Design review of a minibinder against a HicB-like antitoxin

The target is a HicB-like antitoxin domain-containing protein from Gammaproteobacteria. Its site combines exposed strands, their adjoining loops and a helix carrying both acidic and hydrophobic side chains. The binder is a 90-residue, three-helix miniprotein. All structures and binding effects described here come from computational prediction, not laboratory measurement.

Target sequence: MKYPVVIHHEEGSAFGLTVPDIPGCFSTGDSFDEAFDNAQEAIKDHLAILAEEGASIPAASPIAEHMDNQDFADGVWGFVVIDISPYLGKTEKINVTLPTAMIHKIDAKYQNRSKFLAEAALAALA

Starting binder sequence: MKERKERLEELRRELEEYLEDYAERFEKLLEKAAERGDGDDAEIKRAEKRMERFEERPERFLEFLEDYDDDDDDDRFRRFLRRFLKKLKQ

Co-folded model of the target and the binder:
């Protein structure tokens, strides 16, 4: 899952990172790189709490929808990539039929077919 | 100005409420994980360090907010943060 993130920073401050799609999720760093690295842990901690409580995992919105929001003016946008499979509960093997051309397109762009399908389904069901 | 200081203090209180709620929930999660892992000393120490990092995030974020200069007339970023924290309670 690619979560849009926004970083605010000025001379004399740390780098403050928020995750618009995950309420209450934020991090900081002394650099852009550190803020992104710390965001990995922050998102995983929030998703772990939600999963333990049986709550739904927040879907990522298109970054463009957030960038149009003036409340984030002066922010620098990026993505934090999270493997959400640990937070979706138990996996079950299923058999599905897809057009051969679609299978080839998925395999050409993505290393893990099942991971791609799970993330696509989550985004469509949001 | 006093208005900016008052708005920051209000946001500080909201972050503290957030910390109290999430810290309790996260601590329970880590305790259950440690029990499943047979509760050895190394596992317990790792859980404690993870809890410390979790609790540190709101403090460091508040320090960032105190140093970050936002436009006084608009206060857009701080309004976002207040809404962002309120969604947590719903």
């Amino acid at each position: 899952m690619k979560y849009p993130v926004v970083i605010h920073h000025e001379e004399g401050s740390a780098f403050g990172l928020t995750v618009p799609d995950i309420p209450g999720c934020f991090s900081t760093g002394d650099s852009f790189d550190e803020a992104f690295d710390n965001a990995q842990e922050a998102i995983k901690d929030h998703l772990a709490i939600l999963a333990e409580e049986g709550a739904s995992i927040p879907a990522a919105s298109p970054i463009a929808e957030h960038m149009d929001n003036q409340d984030f003016a002066d922010g620098v946008w990026g993505f934090v990539v999270i493997d959400i499979s640990p937070y979706l509960g138990k996996t079950e093997k299923i058999n599905v039929t897809l057009p051969t051309a679609m299978i080839h397109k998925i395999d050409a762009k993505y290393q893990n077919r099942s991971k791609f399908l799970a993330e696509a389904a989550l985004a469509a069901l949001a | 100005m006093k208005e900016r200081k008052e708005r920051l203090e209000e946001l500080r209180r909201e972050l503290e409420e957030y910390l109290e709620d999430y810290a309790e929930r996260f601590e329970k999660l880590l305790e259950k994980a440690a029990e499943r892992g047979d509760g050895d000393d190394a596992e317990i120490k790792r859980a404690e360090k993870r809890m410390e990092r979790f609790e540190e995030r709101p403090e460091r974020f508040l320090e960032f907010l105190e140093d970050y200069d936002d436009d006084d007339d608009d206060d857009r970023f701080r309004r976002f943060l207040r809404r962002f924290l309120k969604k947590l309670k719903q």

Spelled-out residue names belong to the binder; three-letter names belong to the target unless marked as the binder's.

1. The first candidate swaps phenylalanine 61 to tryptophan, phenylalanine 64 to isoleucine and lysine 87 to arginine. The helix 2 phenylalanines cover the target's strand face, 61 at Gly16, Thr18, Phe26 and Thr28, and 64 at His8, Ala14 and Gly16, while the lysine touches Pro23. The candidate is a far poorer predicted binder, with no reliable placement. Glycine leaves room for a flat ring, and a larger or branched replacement may fit badly there.

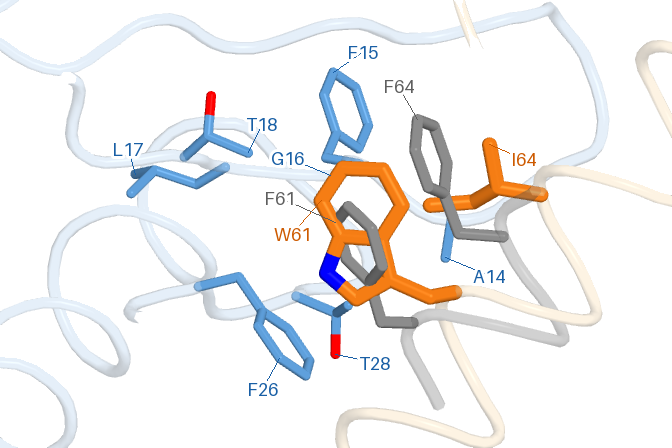
Phenylalanine 61 to tryptophan and phenylalanine 64 to isoleucine near Gly16, Phe26 and Thr28, with old side chains gray, new ones orange and target residues blue. Dashes in these pictures mark polar contacts in a single prediction; the text follows the consensus of the predictions, so the two can differ.

2. Arginine 60 to lysine and arginine 76 to glutamine change residues that graze Thr28 and the Asp74 loop, respectively. Phenylalanine 80 to leucine replaces a helix 3 ring lying against Thr18, Asp71 and Phe72. This combination comes out behind in the prediction. The lysine and glutamine remain marginal, the leucine only brushes His8, and helix 1 loses some packing. Reduced coverage may contribute, though no swap is isolated.

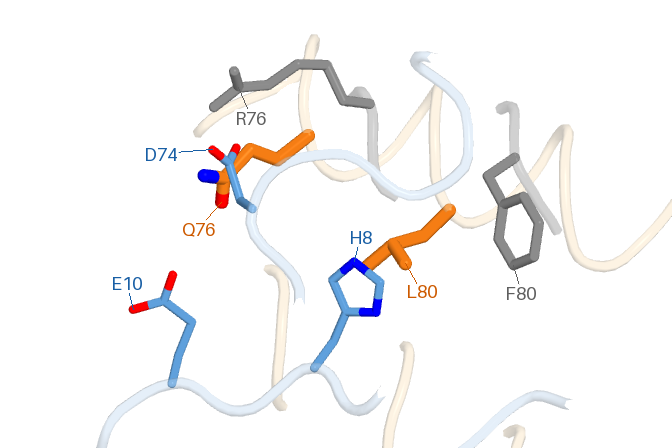
Phenylalanine 80 to leucine and arginine 76 to glutamine, with His8, Glu10 and Asp74.

3. This candidate takes leucine 15 to phenylalanine, arginine 60 to leucine and phenylalanine 84 to histidine. Leucine 15 meets the target's Phe26, the arginine skims Thr28, and phenylalanine 84 nestles against the stretch from Val19 to Cys25. It is expected to be a much weaker binder, and the model cannot settle on a complex. A polar histidine may suit that largely nonpolar stretch poorly.

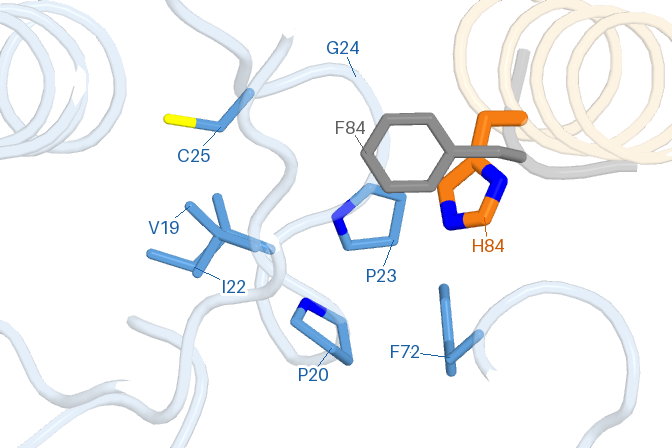
Phenylalanine 84 to histidine beside Val19, Pro20, Pro23 and Cys25.

4. Phenylalanine 54 to proline alters a helix 2 residue resting on Asp45 and Ile49. With it come arginine 76 to asparagine and arginine 79 to valine, both at the fringe of the target's Asp71 loop. The candidate falls far behind in the prediction and has no dependable binding geometry. Proline is a plausible cause, since it removes the ring and interrupts helical hydrogen bonding.

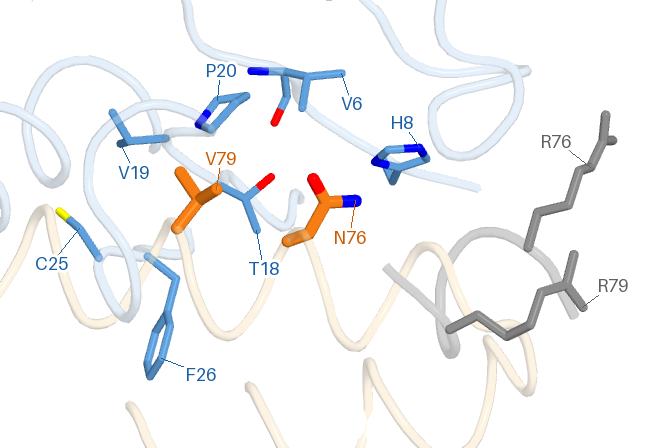
Arginine 76 to asparagine and arginine 79 to valine, shown with His8, Thr18 and Phe26.

5. The swaps are tyrosine 18 to leucine, phenylalanine 84 to isoleucine and lysine 87 to methionine. The tyrosine, in helix 1, hydrogen-bonds to His46 and the Gly24 backbone while leaning on Phe26; the other two share the Pro23 loop. The result is a much poorer predicted binder. Leucine touches Gly24 without the hydrogen bonds, isoleucine moves to Phe26, and methionine reaches Thr18 and Pro20. Losing the tyrosine's polar anchor probably contributes.

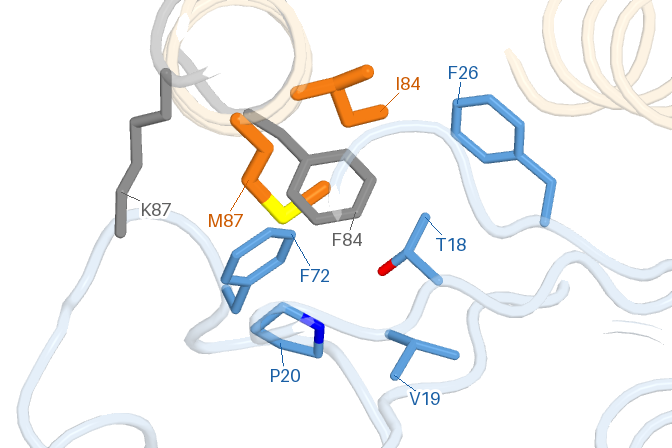
Phenylalanine 84 to isoleucine and lysine 87 to methionine, with Thr18, Pro20 and Phe26.

6. Two helix 3 residues change, arginine 76 to lysine and arginine 83 to alanine. The former only skirts the Asp74 loop, while the latter forms a salt bridge with the target's Asp71. The pair comes out ahead in the prediction, and both swaps carry forward in the best design so far. Lysine bridges to Glu10 and lies against Asp74, and alanine sits on Asp71 and Phe72. The new charge pair, a closer fit at the small alanine, or both may outweigh the lost bridge.

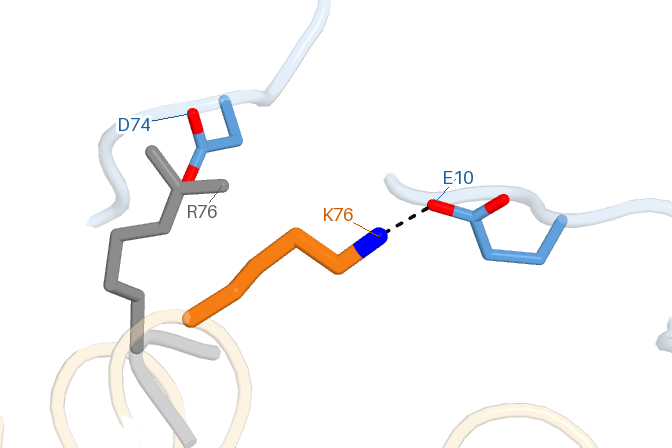
Arginine 76 to lysine, with Glu10 and Asp74.

7. Next come arginine 53 to aspartate, proline 58 to leucine and alanine 83 to asparagine. The arginine pairs with Glu41 and Asp45, the proline touches the target's Phe26, and the alanine lies on Asp71 and Phe72. A far weaker binder is expected. Leucine keeps the Phe26 contact and asparagine hydrogen-bonds to Asp71, but the aspartate sits near Asp45. Turning attraction into repulsion at this acidic helix is the likeliest explanation.

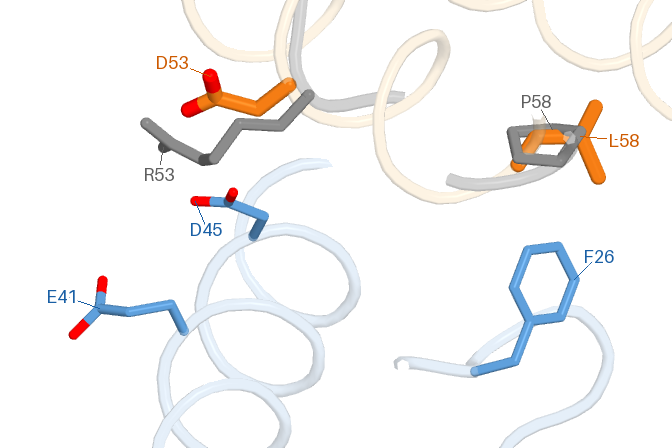
Arginine 53 to aspartate and proline 58 to leucine, with Phe26, Glu41 and Asp45.

8. This candidate combines tyrosine 22 to tryptophan, arginine 50 to lysine and leucine 88 to proline. The tyrosine hydrogen-bonds to His46 and touches Ile49; the arginine bridges to Asp45 and lies along Ala48 and Ile49; the leucine grazes Gly24 and Phe26. It is a far poorer predicted binder. Tryptophan contacts His46, Ile49 and Leu50 without the hydrogen bond, proline meets Pro23, and lysine holds no lasting contact. Charge alone may not replace arginine's reach.

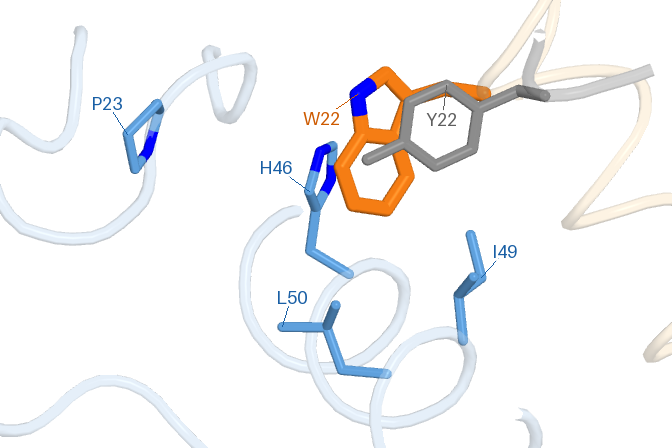
Tyrosine 22 to tryptophan among Pro23, His46, Ile49 and Leu50.

9. Arginine 57 to leucine is paired with aspartate 71 to glutamate. The arginine lies across the target's Phe26 and Ala42 and bridges to Asp45, while the aspartate, in a binder loop, sits near the like-charged Glu10. In the prediction the pair lands far behind, without a trustworthy pose. Leucine cannot make the salt bridge, and glutamate retains the negative charge, so the arginine's loss is the more likely cause.

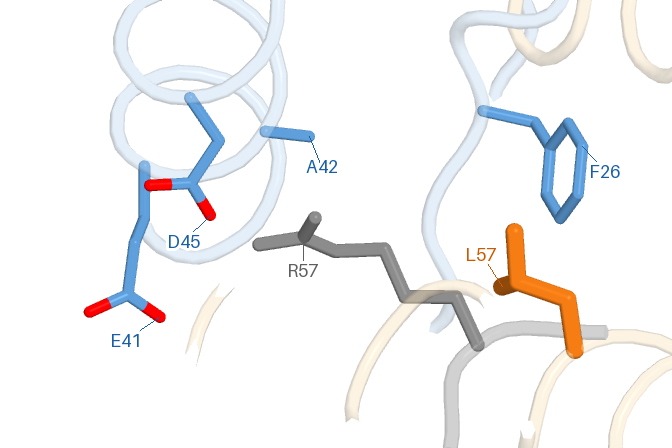
Arginine 57 to leucine, with Phe26, Glu41, Ala42 and Asp45.

10. Here the swaps are tyrosine 18 to threonine, aspartate 70 to asparagine and alanine 83 to methionine. The tyrosine links Gly24, Phe26 and His46, the aspartate has no regular partner, and the alanine faces the target's Asp71 and Phe72. The candidate is expected to be a much weaker binder, and its placement is uncertain. Threonine is probably too short to span the tyrosine's partners, and methionine may crowd the target's loop.

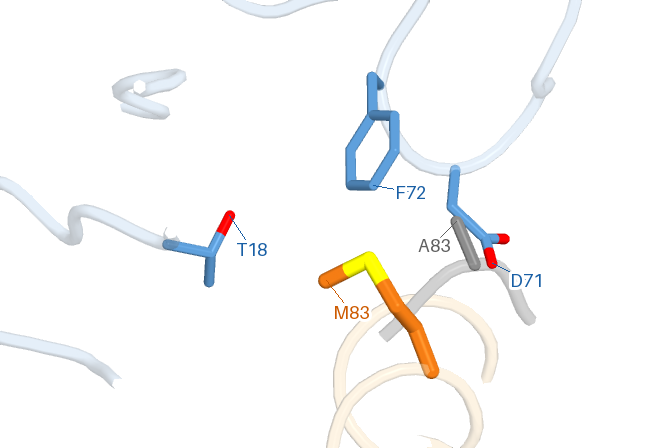
Alanine 83 to methionine near Thr18, Asp71 and Phe72.

11. Tyrosine 22 to serine, arginine 57 to histidine and phenylalanine 61 to lysine all change interface residues. These respectively engage His46 and Ile49; Phe26, Ala42 and Asp45; and Gly16, Phe26 and Thr28. This makes a far poorer predicted binder, for which no convincing complex emerges. Stripping away rings, weakening a charge pair and putting lysine on the strand face could each be costly.

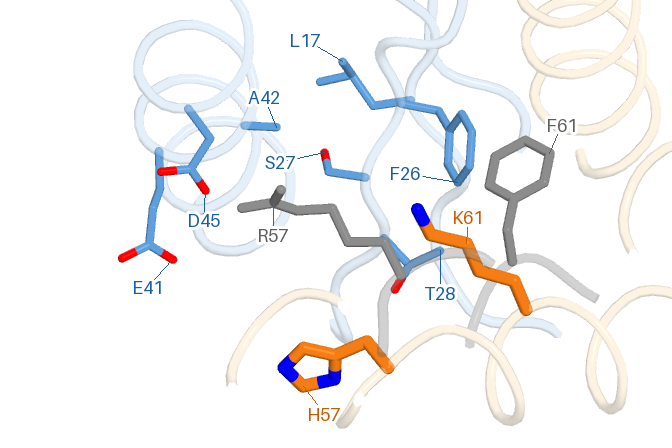
Phenylalanine 61 to lysine and arginine 57 to histidine, with Phe26, Thr28 and Asp45.

12. A hydroxyl moves within helix 1, through tyrosine 22 to phenylalanine and phenylalanine 26 to tyrosine. Both original rings touch Ile49, and the tyrosine also hydrogen-bonds to His46. The candidate comes out far behind in the prediction. Phenylalanine 22 merely rests on His46, tyrosine 26 stays on Ile49, and the binder's Arg50 loses its Ile49 contact. The missing hydrogen bond or a poorly accommodated new hydroxyl may matter, but these small changes hardly explain so large a drop.

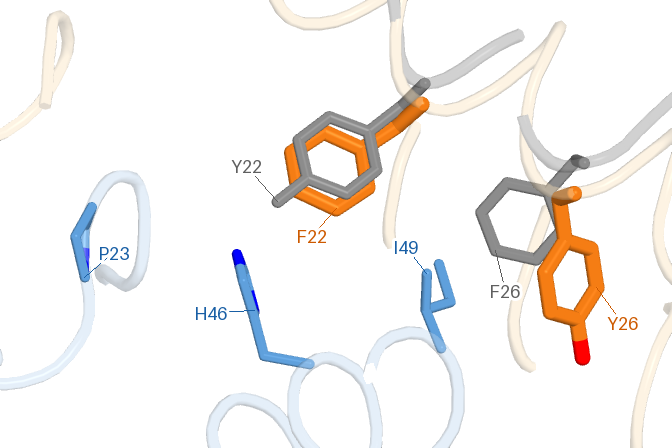
Tyrosine 22 to phenylalanine and phenylalanine 26 to tyrosine, with Pro23, His46 and Ile49.

13. Arginine 25 to tyrosine and leucine 29 to arginine act opposite the end of the target's helix. The original arginine pairs with Glu53, and the leucine lies against Glu52 and Glu53. The expectation is a far weaker binder, with no well-defined pose. A new arginine near those glutamates apparently does not make up for the lost salt bridge and nonpolar packing.

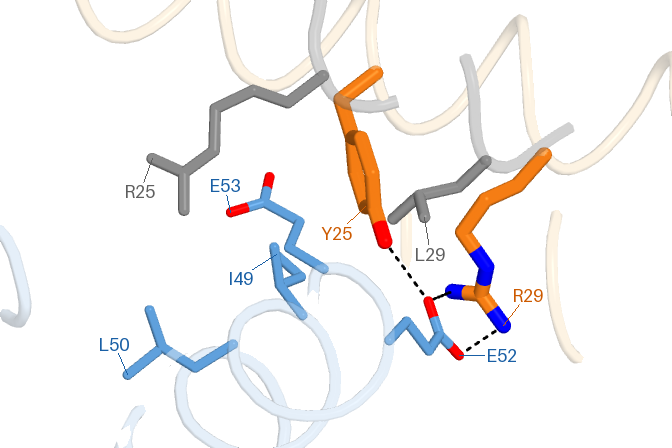
Arginine 25 to tyrosine and leucine 29 to arginine, with Ile49, Glu52 and Glu53.

14. This candidate swaps leucine 29 to isoleucine, lysine 32 to arginine and alanine 47 to leucine. Only leucine 29 has steady contacts, with Glu52 and Glu53. It is a better predicted binder and becomes the best design so far, retaining all three swaps. Isoleucine packs against Ile49 and Glu52, arginine brushes Glu52 and Glu53, and leucine 47 has no stable partner. The binder's Lys86 also gains a bridge to Asp71. Better hydrophobic fit at Ile49 is plausible, although the credit cannot be divided.

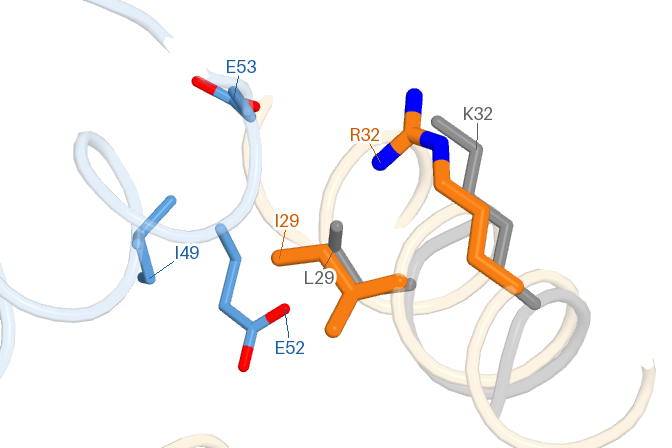
Leucine 29 to isoleucine and lysine 32 to arginine, with Ile49, Glu52 and Glu53.

15. Tyrosine 22 to tryptophan joins aspartate 71 to lysine and lysine 87 to methionine. The tyrosine hydrogen-bonds to His46, the aspartate now makes no consistent contact, and lysine 87 lies on Pro20 and Phe72. The candidate comes out behind in the prediction. Tryptophan rests on His46 and Ile49, the new lysine just reaches Glu10, and methionine shifts to Thr18 and Gly24. The binder's Phe80 also leaves Phe72, suggesting that helix 3 sits less well.

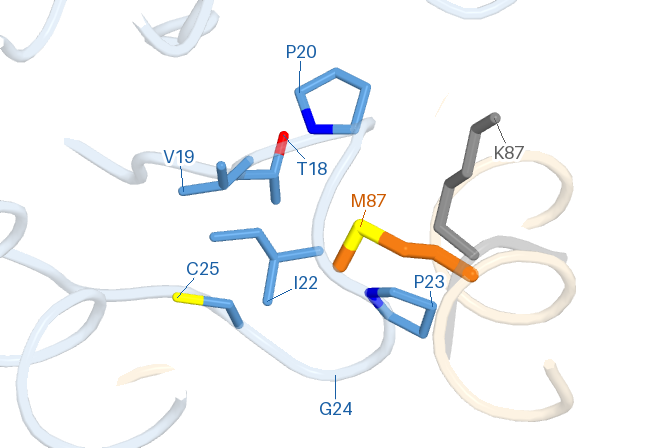
Lysine 87 to methionine beside Thr18, Pro20, Pro23 and Gly24.

16. The swaps are tyrosine 18 to leucine, aspartate 71 to lysine and arginine 82 to phenylalanine. Only the tyrosine engages the target steadily, at Gly24, Phe26 and His46. A much poorer predicted binder results, and the model finds no credible pose. This again suggests that the tyrosine's ring and hydrogen bonds matter, although it is never changed alone.

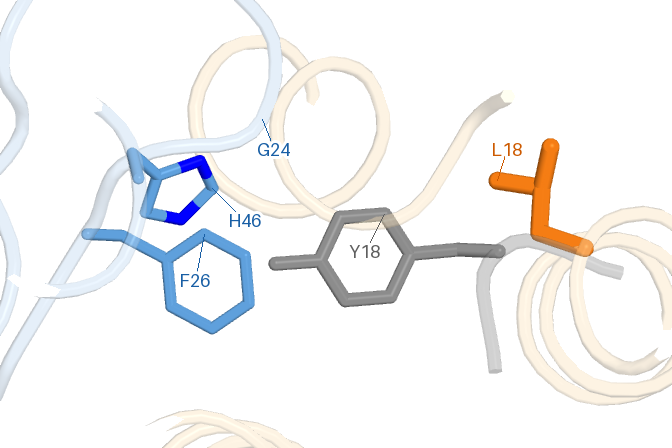
Tyrosine 18 to leucine, with Gly24, Phe26 and His46.

17. Tyrosine 22 to tryptophan now accompanies lysine 28 to arginine and proline 58 to isoleucine. The tyrosine bonds to His46, the lysine has no fixed partner, and the proline meets the target's Phe26. This candidate is expected to be a far weaker binder. Tryptophan covers His46 and Ile49, arginine stays unengaged, and isoleucine keeps Phe26. However, the binder's Phe54 leaves Asp45 and Ile49, and its Arg57 leaves Phe26, so extra bulk at 58 may displace helix 2.

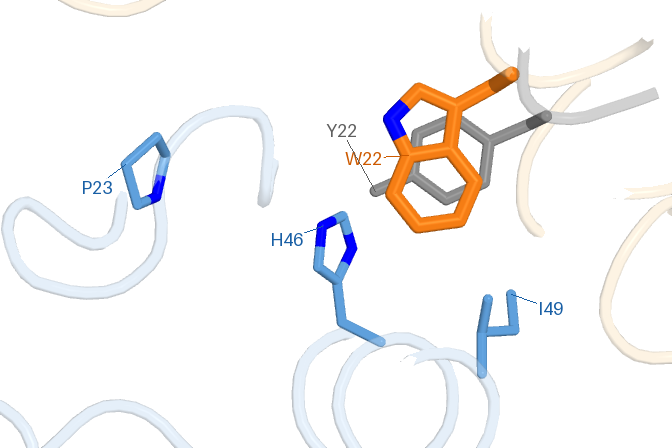
Tyrosine 22 to tryptophan beside Pro23, His46 and Ile49.

18. This candidate pairs tyrosine 22 to tryptophan with phenylalanine 80 to leucine. The tyrosine bonds to His46, and the phenylalanine touches His8 and Phe72. It comes out about level in the prediction, and neither swap is kept. Tryptophan reaches Ile49 and Glu53, while leucine retains His8. New binder contacts with Glu52 and Glu53 may offset lost ones at Gly24 and Phe26. Both swaps can therefore be tolerated, which cautions against blaming either alone for earlier setbacks.

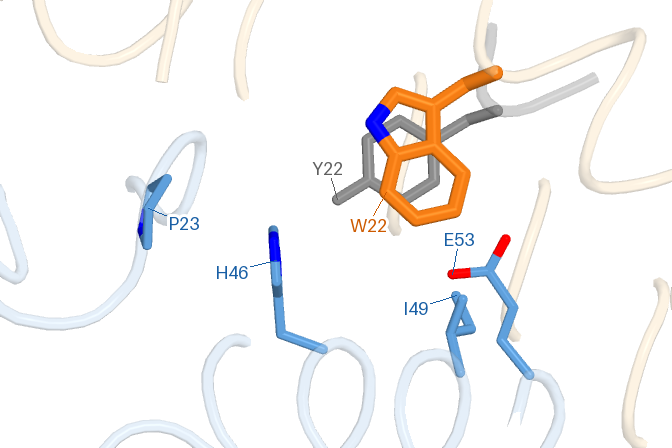
Tyrosine 22 to tryptophan, with Pro23, His46, Ile49 and Glu53.

The overall best is candidate 14, which carries leucine 29 to isoleucine, lysine 32 to arginine, alanine 47 to leucine, arginine 76 to lysine and arginine 83 to alanine. It is expected to be a far stronger binder than the starting design, and its interface is modelled with confidence.

Final binder sequence: MKERKERLEELRRELEEYLEDYAERFEKILERAAERGDGDDAEIKRLEKRMERFEERPERFLEFLEDYDDDDDDDKFRRFLRAFLKKLKQ

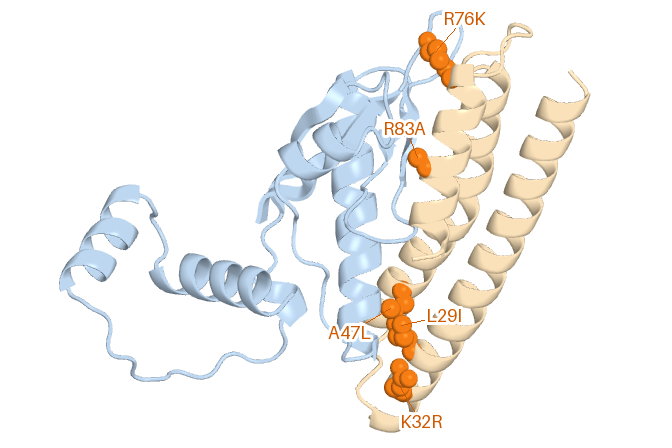
The whole final complex, with the target pale blue, the binder pale orange and side chains that differ from the start as orange spheres.

The predictions favor a binder with aromatic rings over the target's strands and positive side chains along its acidic patches, though grouped swaps make each position's role an inference. The favored rings are phenylalanines 61 and 64 over Gly16, phenylalanine 84 at Thr18 and Phe26, and tyrosine 18 bonding to Gly24 and His46. Ile49 suits nonpolar cover from phenylalanines 26 and 54 and isoleucine 29. Arginines 50, 53 and 57 surround Asp45, arginine 25 meets Glu53, and lysine 76 meets Glu10. Small residues are favored at 58 and 83, while 22 and 80 show some latitude. The models argue against acidic side chains near Asp45, shortening tyrosine 18, polar replacements for the central rings, and new prolines within the helices.